# Sequence changes in a nanobody designed against a molybdopterin synthase sulfur carrier subunit

Target, the molybdopterin synthase sulfur carrier subunit from the TACK group: MLNTFLSEEAVMRVKVRYFASLREVLGIGEEEYEVDEGTKLIDLLLNRIPERHRYAAEIWRERIRGLLKGEAAGYIVIVNGDRAKLDQELKDGDLVAVLPPVGGG

Starting nanobody (VHH): DVQLVESGGGLVQPGGSLRLSCAASGFTSSINLMGWFRQAPGKEREFIGSILVSSGETFYAVSEKGRFTISRDNSKNTLYLQMNSLRPEDTAVYYCAARVMDRPEPGYNYWGQGTLVTVSS

The site comprised two stretches of the target. One ran from helical Arg23–Leu26 into a loop at Gly27 and Ile28. The other included the His53–Ala56 loop and the flanking helical residues Arg52, Ala57, Glu58, Ile59 and Arg63.

All structures and effects on binding came from computation, not measurement. Each variant was built on, and compared with, the best design up to that point, called the current lead. Numbering is sequential along each chain and follows no antibody scheme.

## Asn32Tyr, Ser54Asn and Val100Met

The first variant altered each binding loop of the nanobody, with Asn32Tyr in CDR1, Ser54Asn in CDR2 and Val100Met in CDR3. The original contacts were unknown, because the starting design could not be placed reliably on the target. The calculation disfavored the combination. Its placement was also uncertain, leaving no structural explanation.

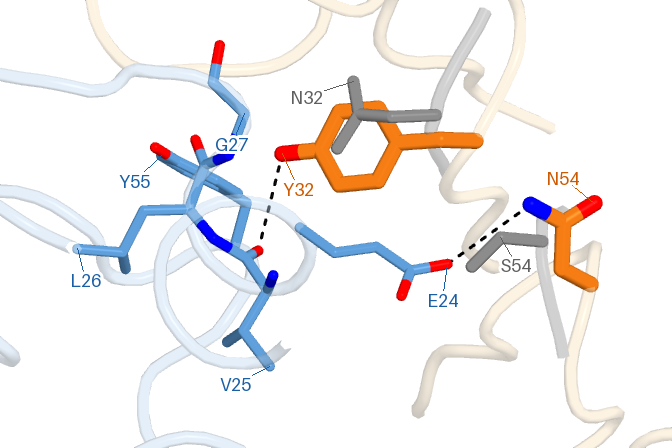
Asn32Tyr and Ser54Asn are shown with target Glu24–Gly27 and Tyr55, with old side chains in gray, new ones in orange and target residues in blue. Here and below, any dashes link polar atoms that lie close in one sampled model; the text goes by what most predictions agree on, which may be fewer bonds.

## Asn32Ser

Asn32Ser shortened a polar CDR1 side chain that had no assignable contacts. This variant was favored by the calculation and became the current lead. It adopted a defined pose, with Ser32 hydrogen bonded to the backbone of target Glu24. The smaller residue may have let the loop approach the target helix.

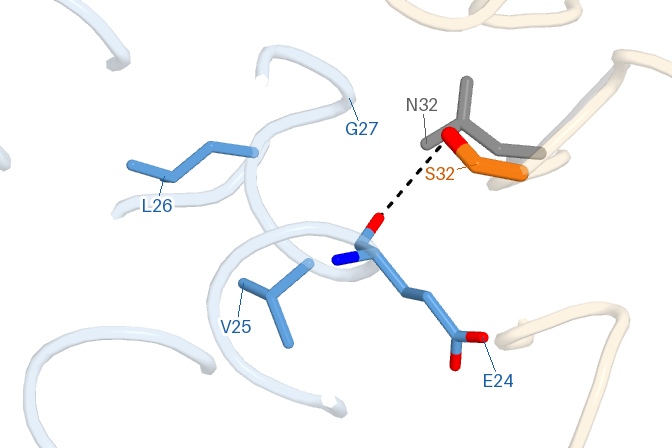
Asn32Ser is shown beside target Glu24, Val25, Leu26 and Gly27.

## Phe59Asn, Met101Ser and Pro106Leu

Phe59Asn in CDR2 was combined with Met101Ser and Pro106Leu in CDR3. Phe59 had rested on target Ile59, Met101 on target Arg23 and Gly27, and Pro106 on target Arg52. The calculation strongly disfavored the set, and no reliable pose remained. Lost nonpolar packing was a plausible cause, although no change was isolated.

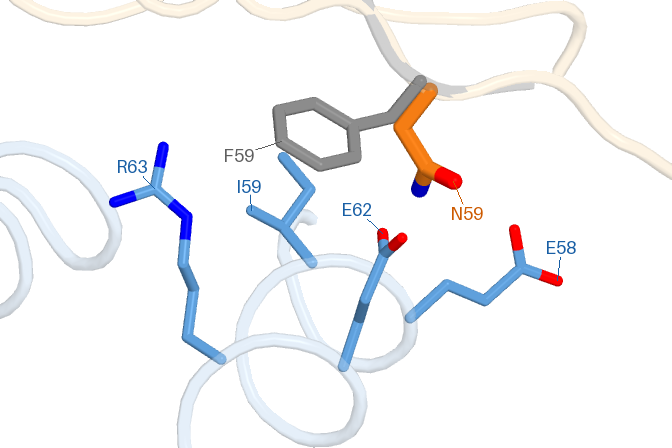
Phe59Asn is overlaid on the earlier pose, near target Glu58, Ile59 and Arg63.

## Leu52Arg

Leu52Arg introduced a charge in CDR2, where leucine had packed against target Glu24 and Val25. The change was disfavored, and the nanobody's position became uncertain. Despite the nearby glutamate, a long, charged side chain probably suited this partly nonpolar helix surface poorly.

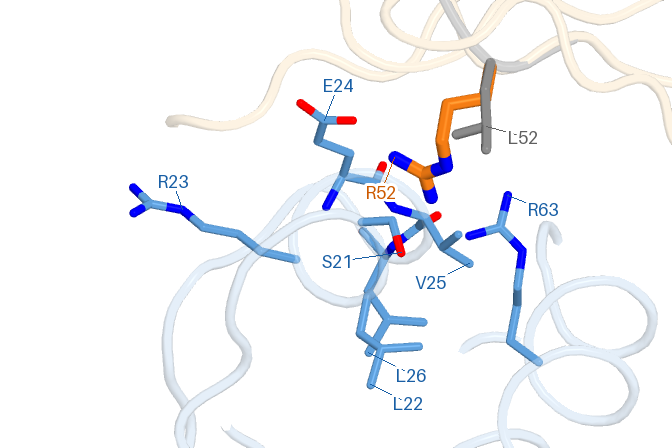
Leu52Arg is overlaid on the earlier pose, beside target Ser21–Leu26 and Arg63.

## Arg99Leu

Arg99Leu replaced a CDR3 arginine that hydrogen bonded to the backbone of target Leu26 and Gly27 and lay against target Gly27 and Tyr55. It was heavily disfavored by the calculation, which gave no dependable complex. Helix ends often expose backbone carbonyls, and leucine's inability to donate side-chain hydrogen bonds to them was a likely reason.

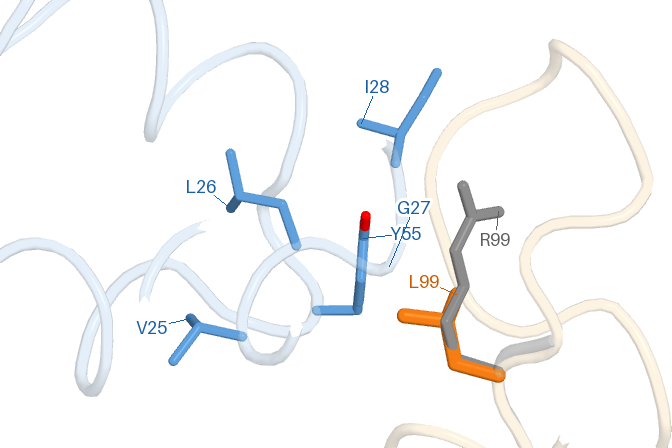
Arg99Leu is superimposed on the earlier pose, with target Leu26, Gly27 and Tyr55.

## Met101Pro

Met101Pro exchanged the CDR3 methionine lying across target Arg23 and Gly27. This variant was strongly disfavored and could not be placed with confidence. Proline lacks methionine's reach and restricts the backbone, either of which could have disturbed the loop's fit.

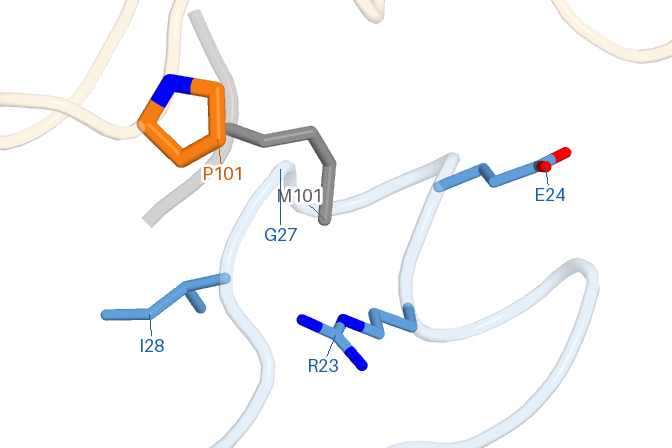
Met101Pro is overlaid on the earlier pose, near target Arg23, Glu24, Gly27 and Ile28.

## Pro106Glu

Pro106Glu put an acid in CDR3 where proline had contacted target Arg52. The calculation disfavored it. With no trustworthy pose, there was no evidence of a new salt bridge. Proline's ring packing or rigidity may have been worth more than a complementary charge.

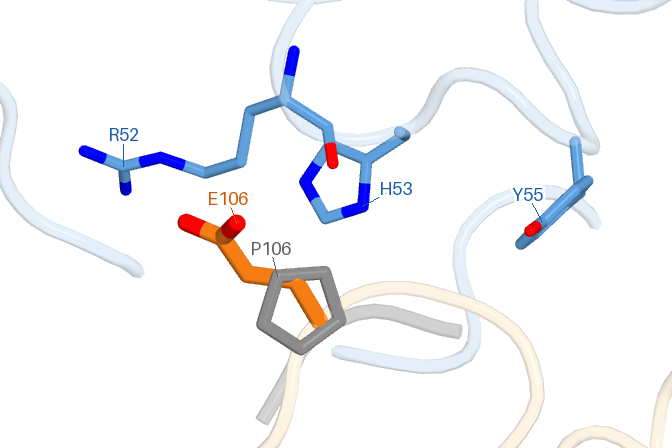
Pro106Glu is shown with target Arg52, His53 and Tyr55.

## Asp102Glu

Asp102Glu lengthened a CDR3 residue that formed a salt bridge with target Arg23 and a main-chain hydrogen bond with target Gly27. The calculation was essentially indifferent, and the current lead kept aspartate. Glu102 retained the main-chain bond and lost the salt bridge, but gained a hydrogen bond to the backbone of target Gly29, which may have compensated.

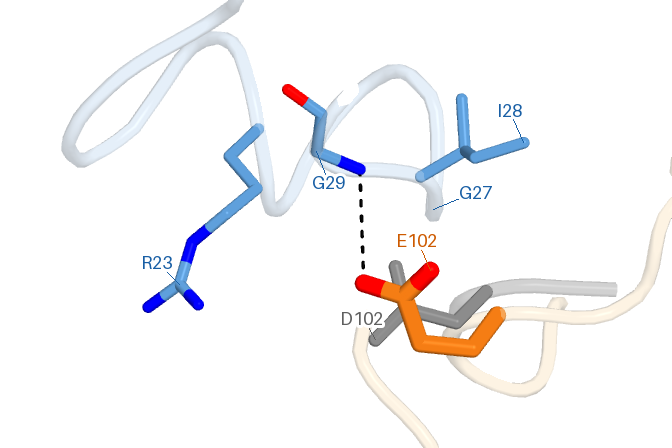
Asp102Glu is shown near target Arg23 and Gly27–Gly29.

## Leu52Val

Leu52Val trimmed the CDR2 side chain touching target Glu24 and Val25. The calculation strongly favored this change, and it was carried forward.

Val52 kept the same partners. Framework residues Phe37 and Phe47 now packed against target Tyr55, and nanobody Phe59 reached target Val25. In CDR1, Ser32 lost its hydrogen bond and Leu33 its contact with target Tyr55. The shorter side chain apparently allowed the nanobody to settle differently, engaging its framework.

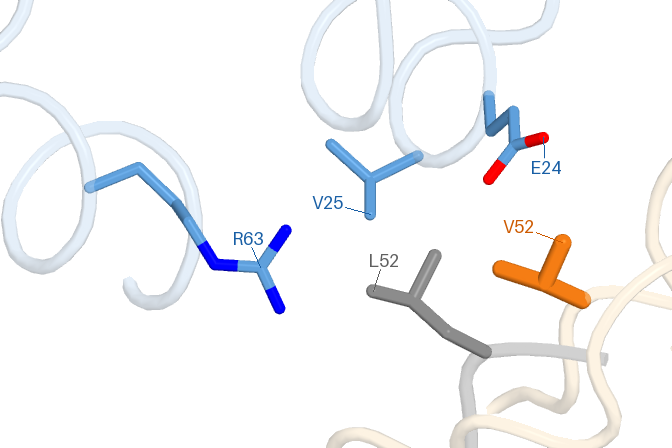
Leu52Val is shown with target Glu24, Val25 and Arg63.

## Glu57Ser

Glu57Ser removed the CDR2 carboxylate that formed a salt bridge with target Arg63. It was disfavored by a wide margin. Ser57 only grazed that arginine, and nanobody Phe59 lost contact with target Ala56. Serine presumably lacked both the charge and the length to secure this part of the interface.

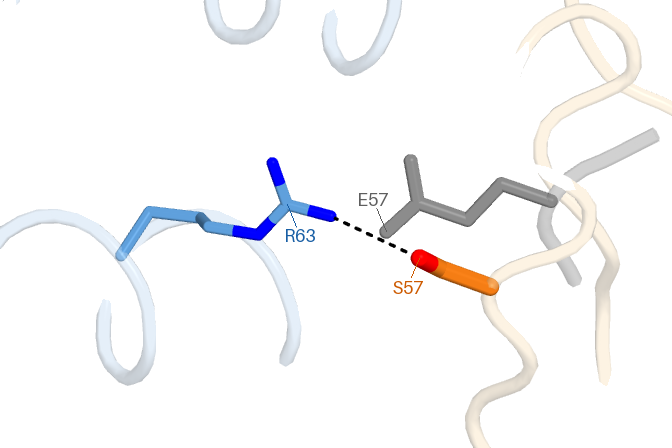
Glu57Ser is shown beside target Arg63.

## Val52Tyr

Val52Tyr placed an aromatic ring where valine had met target Glu24 and Val25. The calculation strongly disfavored the variant and yielded no convincing pose. Together with the arginine, leucine and valine results, this suggested limited room against the helix.

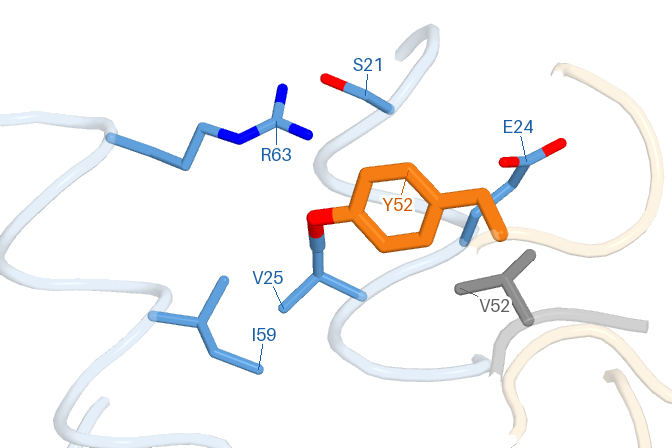
Val52Tyr is shown among target Ser21, Glu24, Val25, Ile59 and Arg63.

## Val52Trp, Met101Leu and Asp102Thr

This variant combined Val52Trp, Met101Leu and Asp102Thr. Val52 had touched target Glu24 and Val25, and Met101 target Arg23, Gly27 and Ile28. Asp102 had paired with target Arg23 and bonded to the target backbone at Gly27 and Gly29. The combination was heavily disfavored, with no assignable contacts. Crowding by tryptophan would fit the earlier pattern, but either CDR3 change could have contributed.

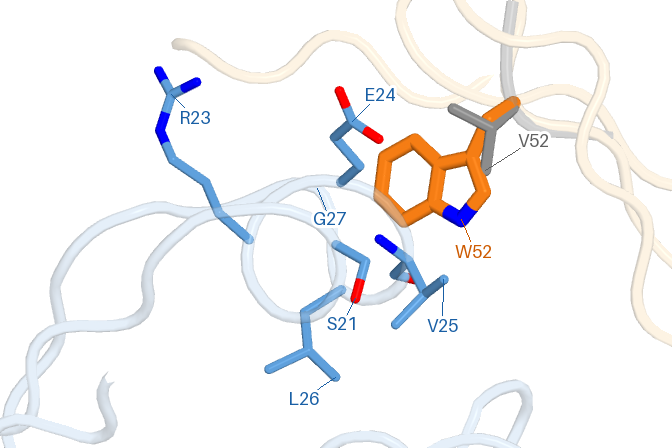
Val52Trp is superimposed on the earlier pose, near target Ser21 and Arg23–Gly27.

## Met101Ile

Met101Ile substituted another hydrophobic residue for the methionine against target Arg23, Gly27 and Ile28. The calculation strongly disfavored it, and the pose became unreliable. Hydrophobicity alone thus seemed insufficient: a flexible, unbranched chain may follow this surface better than one branched next to the backbone.

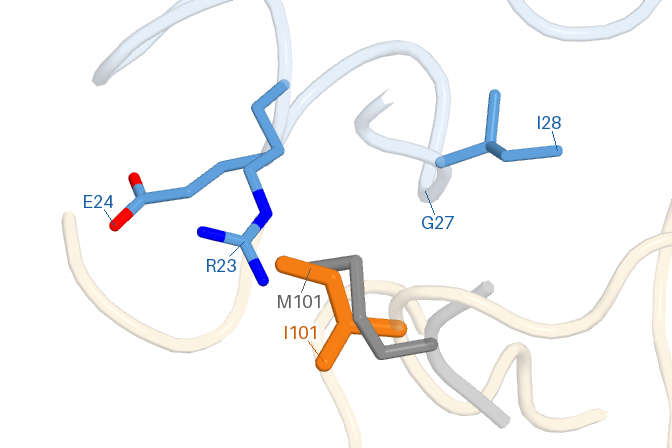
Met101Ile is shown with target Arg23, Glu24, Gly27 and Ile28.

## Glu57Asp, Arg99Leu and Met101Thr

Glu57Asp shortened the partner of target Arg63, Arg99Leu replaced the donor to the target backbone at Leu26 and Gly27, and Met101Thr altered the residue against target Arg23, Gly27 and Ile28. Together they were strongly disfavored and left the complex undefined. Arg99Leu alone had done likewise in an earlier lead, so little could be inferred about the other changes.

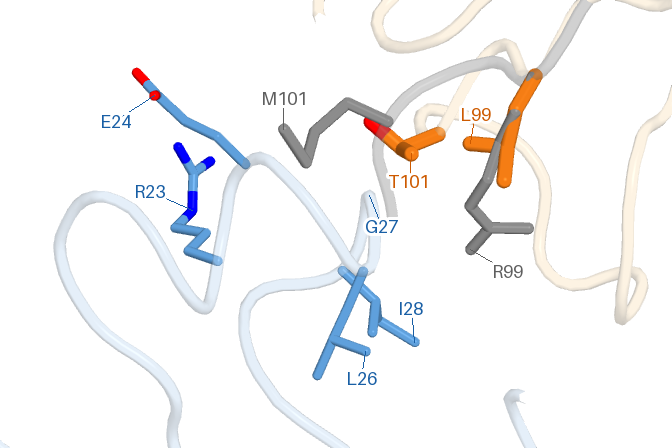
Met101Thr and Arg99Leu are overlaid on the earlier pose, near target Arg23, Glu24 and Leu26–Ile28.

## Asp102Ile

Asp102Ile put a nonpolar residue in place of the aspartate linked to target Arg23, Gly27 and Gly29. It was sharply disfavored by the calculation, and no credible placement emerged. Glutamate had given up the salt bridge without evident cost, so isoleucine's branching or lack of polarity was the likelier cause.

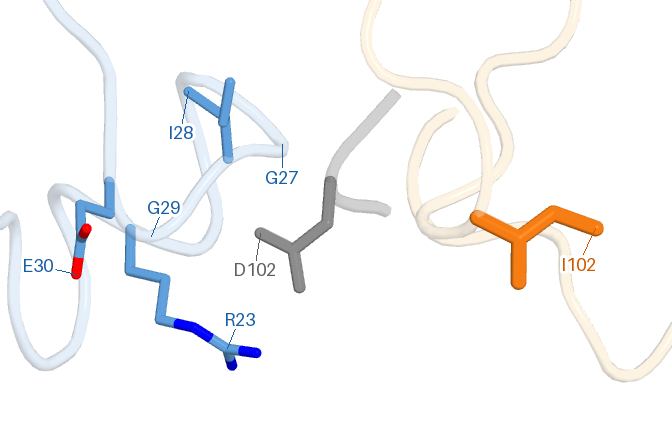
Asp102Ile is overlaid on the earlier pose, beside target Arg23 and Gly27–Glu30.

## Phe59Met, Asp102Gly and Tyr108Phe

Phe59Met in CDR2 accompanied Asp102Gly and Tyr108Phe in CDR3. Phe59 had contacted target Val25, Ala56 and Ile59, Asp102 had engaged target Arg23, Gly27 and Gly29, and Tyr108 had rested on target Tyr55. The calculation favored this variant, which became the current lead.

Met59 lay along target Tyr55, Ala56, Glu58 and Ile59. Gly102 kept only the main-chain bond to target Gly27, and Phe108 stayed on target Tyr55. That tyrosine also regained nanobody Leu33 as a neighbor and formed a backbone hydrogen bond with nanobody Ser50. Elsewhere in the nanobody, Val52 traded target Glu24 for Ile59, Val62 left target Glu58, and Met101 left target Ile28. A closer fit around the tyrosine may have outweighed the losses, but no single change could be credited.

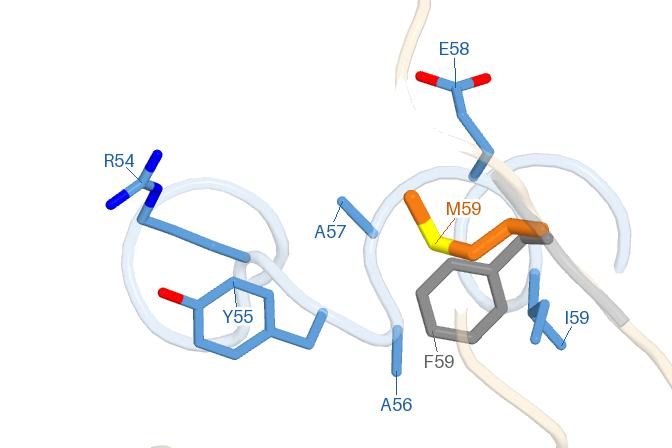
Phe59Met is shown along target Arg54–Ile59, with the previous nanobody overlaid on the new pose.

## Phe108Met

Phe108Met replaced the CDR3 ring against target Tyr55 with a flexible chain. The change was neither clearly favored nor disfavored, and phenylalanine was retained. Met108 packed against the same tyrosine, suggesting that nonpolar contact mattered more here than aromaticity.

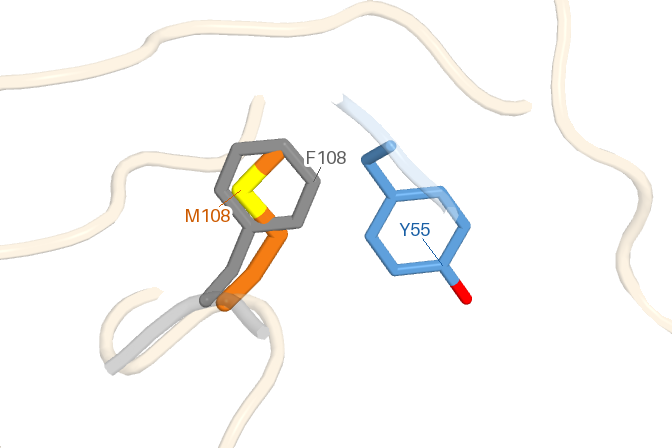
Phe108Met is shown beside target Tyr55.

## Met59Phe, Met101Ile and Phe108Tyr

Two reversions, Met59Phe and Phe108Tyr, were joined by Met101Ile. Met59 had touched target Tyr55, Ala56, Glu58 and Ile59, Phe108 target Tyr55, and Met101 target Arg23, Glu24 and Gly27. The calculation strongly disfavored the variant and could not position it reliably. Given its earlier result, Met101Ile may have sufficed to cause this.

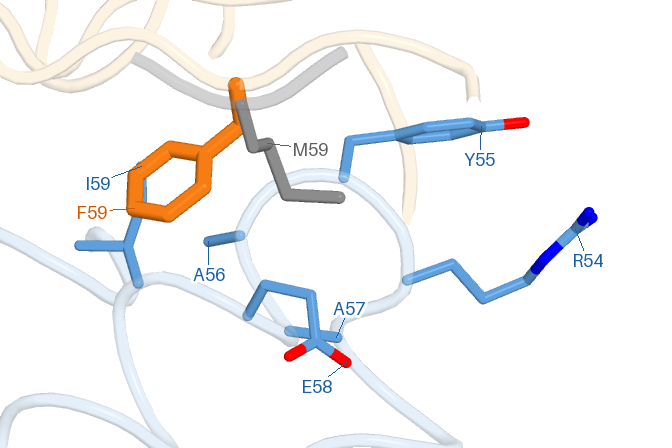
Met59Phe is superimposed on the earlier pose, along target Arg54–Ile59.

## Arg99Tyr

Arg99Tyr exchanged the arginine that bonded to the backbone of target Leu26 and Gly27 and lay over the glycine. This change was heavily disfavored, leaving no interpretable contacts. Although its hydroxyl can donate a hydrogen bond, tyrosine, like leucine, probably could not reproduce arginine's reach and donor geometry.

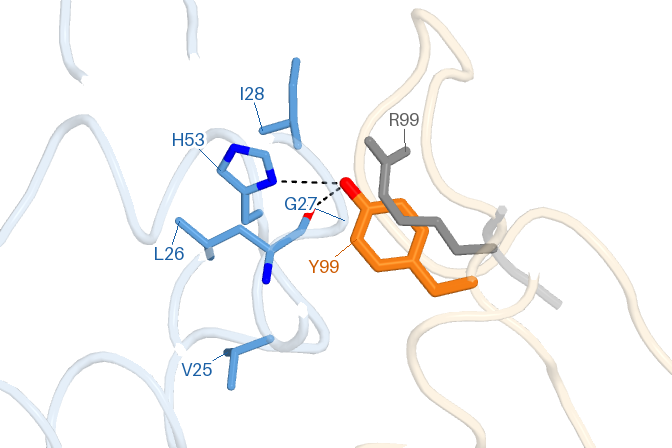
Arg99Tyr is shown near target Val25–Ile28 and His53.

## The resulting design and the target's preferences

The best design carried Asn32Ser, Leu52Val, Phe59Met, Asp102Gly and Tyr108Phe. The calculation strongly favored it over the starting nanobody and predicted its interface with confidence.

Final sequence: DVQLVESGGGLVQPGGSLRLSCAASGFTSSISLMGWFRQAPGKEREFIGSIVVSSGETMYAVSEKGRFTISRDNSKNTLYLQMNSLRPEDTAVYYCAARVMGRPEPGFNYWGQGTLVTVSS

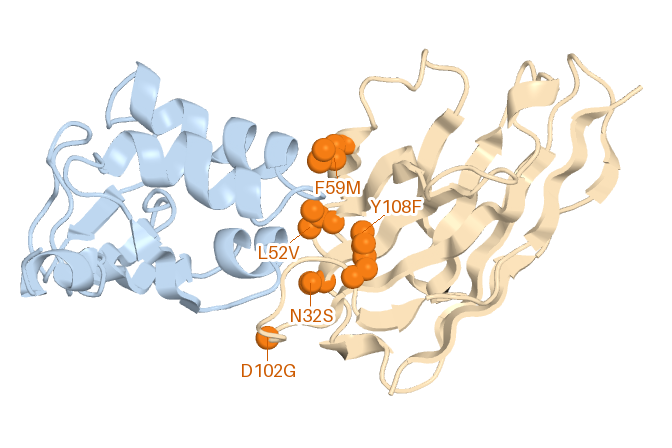
The final complex is shown with the target in pale blue, the nanobody in pale orange and side chains that differ from the start as orange spheres.

Around target Leu26 and Gly27, the predictions favored a CDR3 that engaged the backbone, with Arg99 donating hydrogen bonds and unbranched Met101 packing alongside. Nanobody position 102 kept its main-chain bond as aspartate, glutamate or glycine, and its salt bridge appeared dispensable. Pro106 was preferred to an acid against target Arg52, and in CDR1 Ser32 was preferred to asparagine.

In CDR2, the predictions favored a small hydrophobic residue at 52 against target Val25 and Ile59, and glutamate at 57 opposite target Arg63. Ser50 and Ser54 supplied modelled hydrogen bonds to target Tyr55 and Glu24, respectively. Target Tyr55 was surrounded by nonpolar nanobody residues: Leu33, Phe37, Phe47, Met59 and either phenylalanine or methionine at 108.

The nanobody changes predicted to be worth avoiding were bulky residues at 52, loss of the acid at 57, replacement of Arg99 or Met101, and a branched hydrophobic side chain at 102.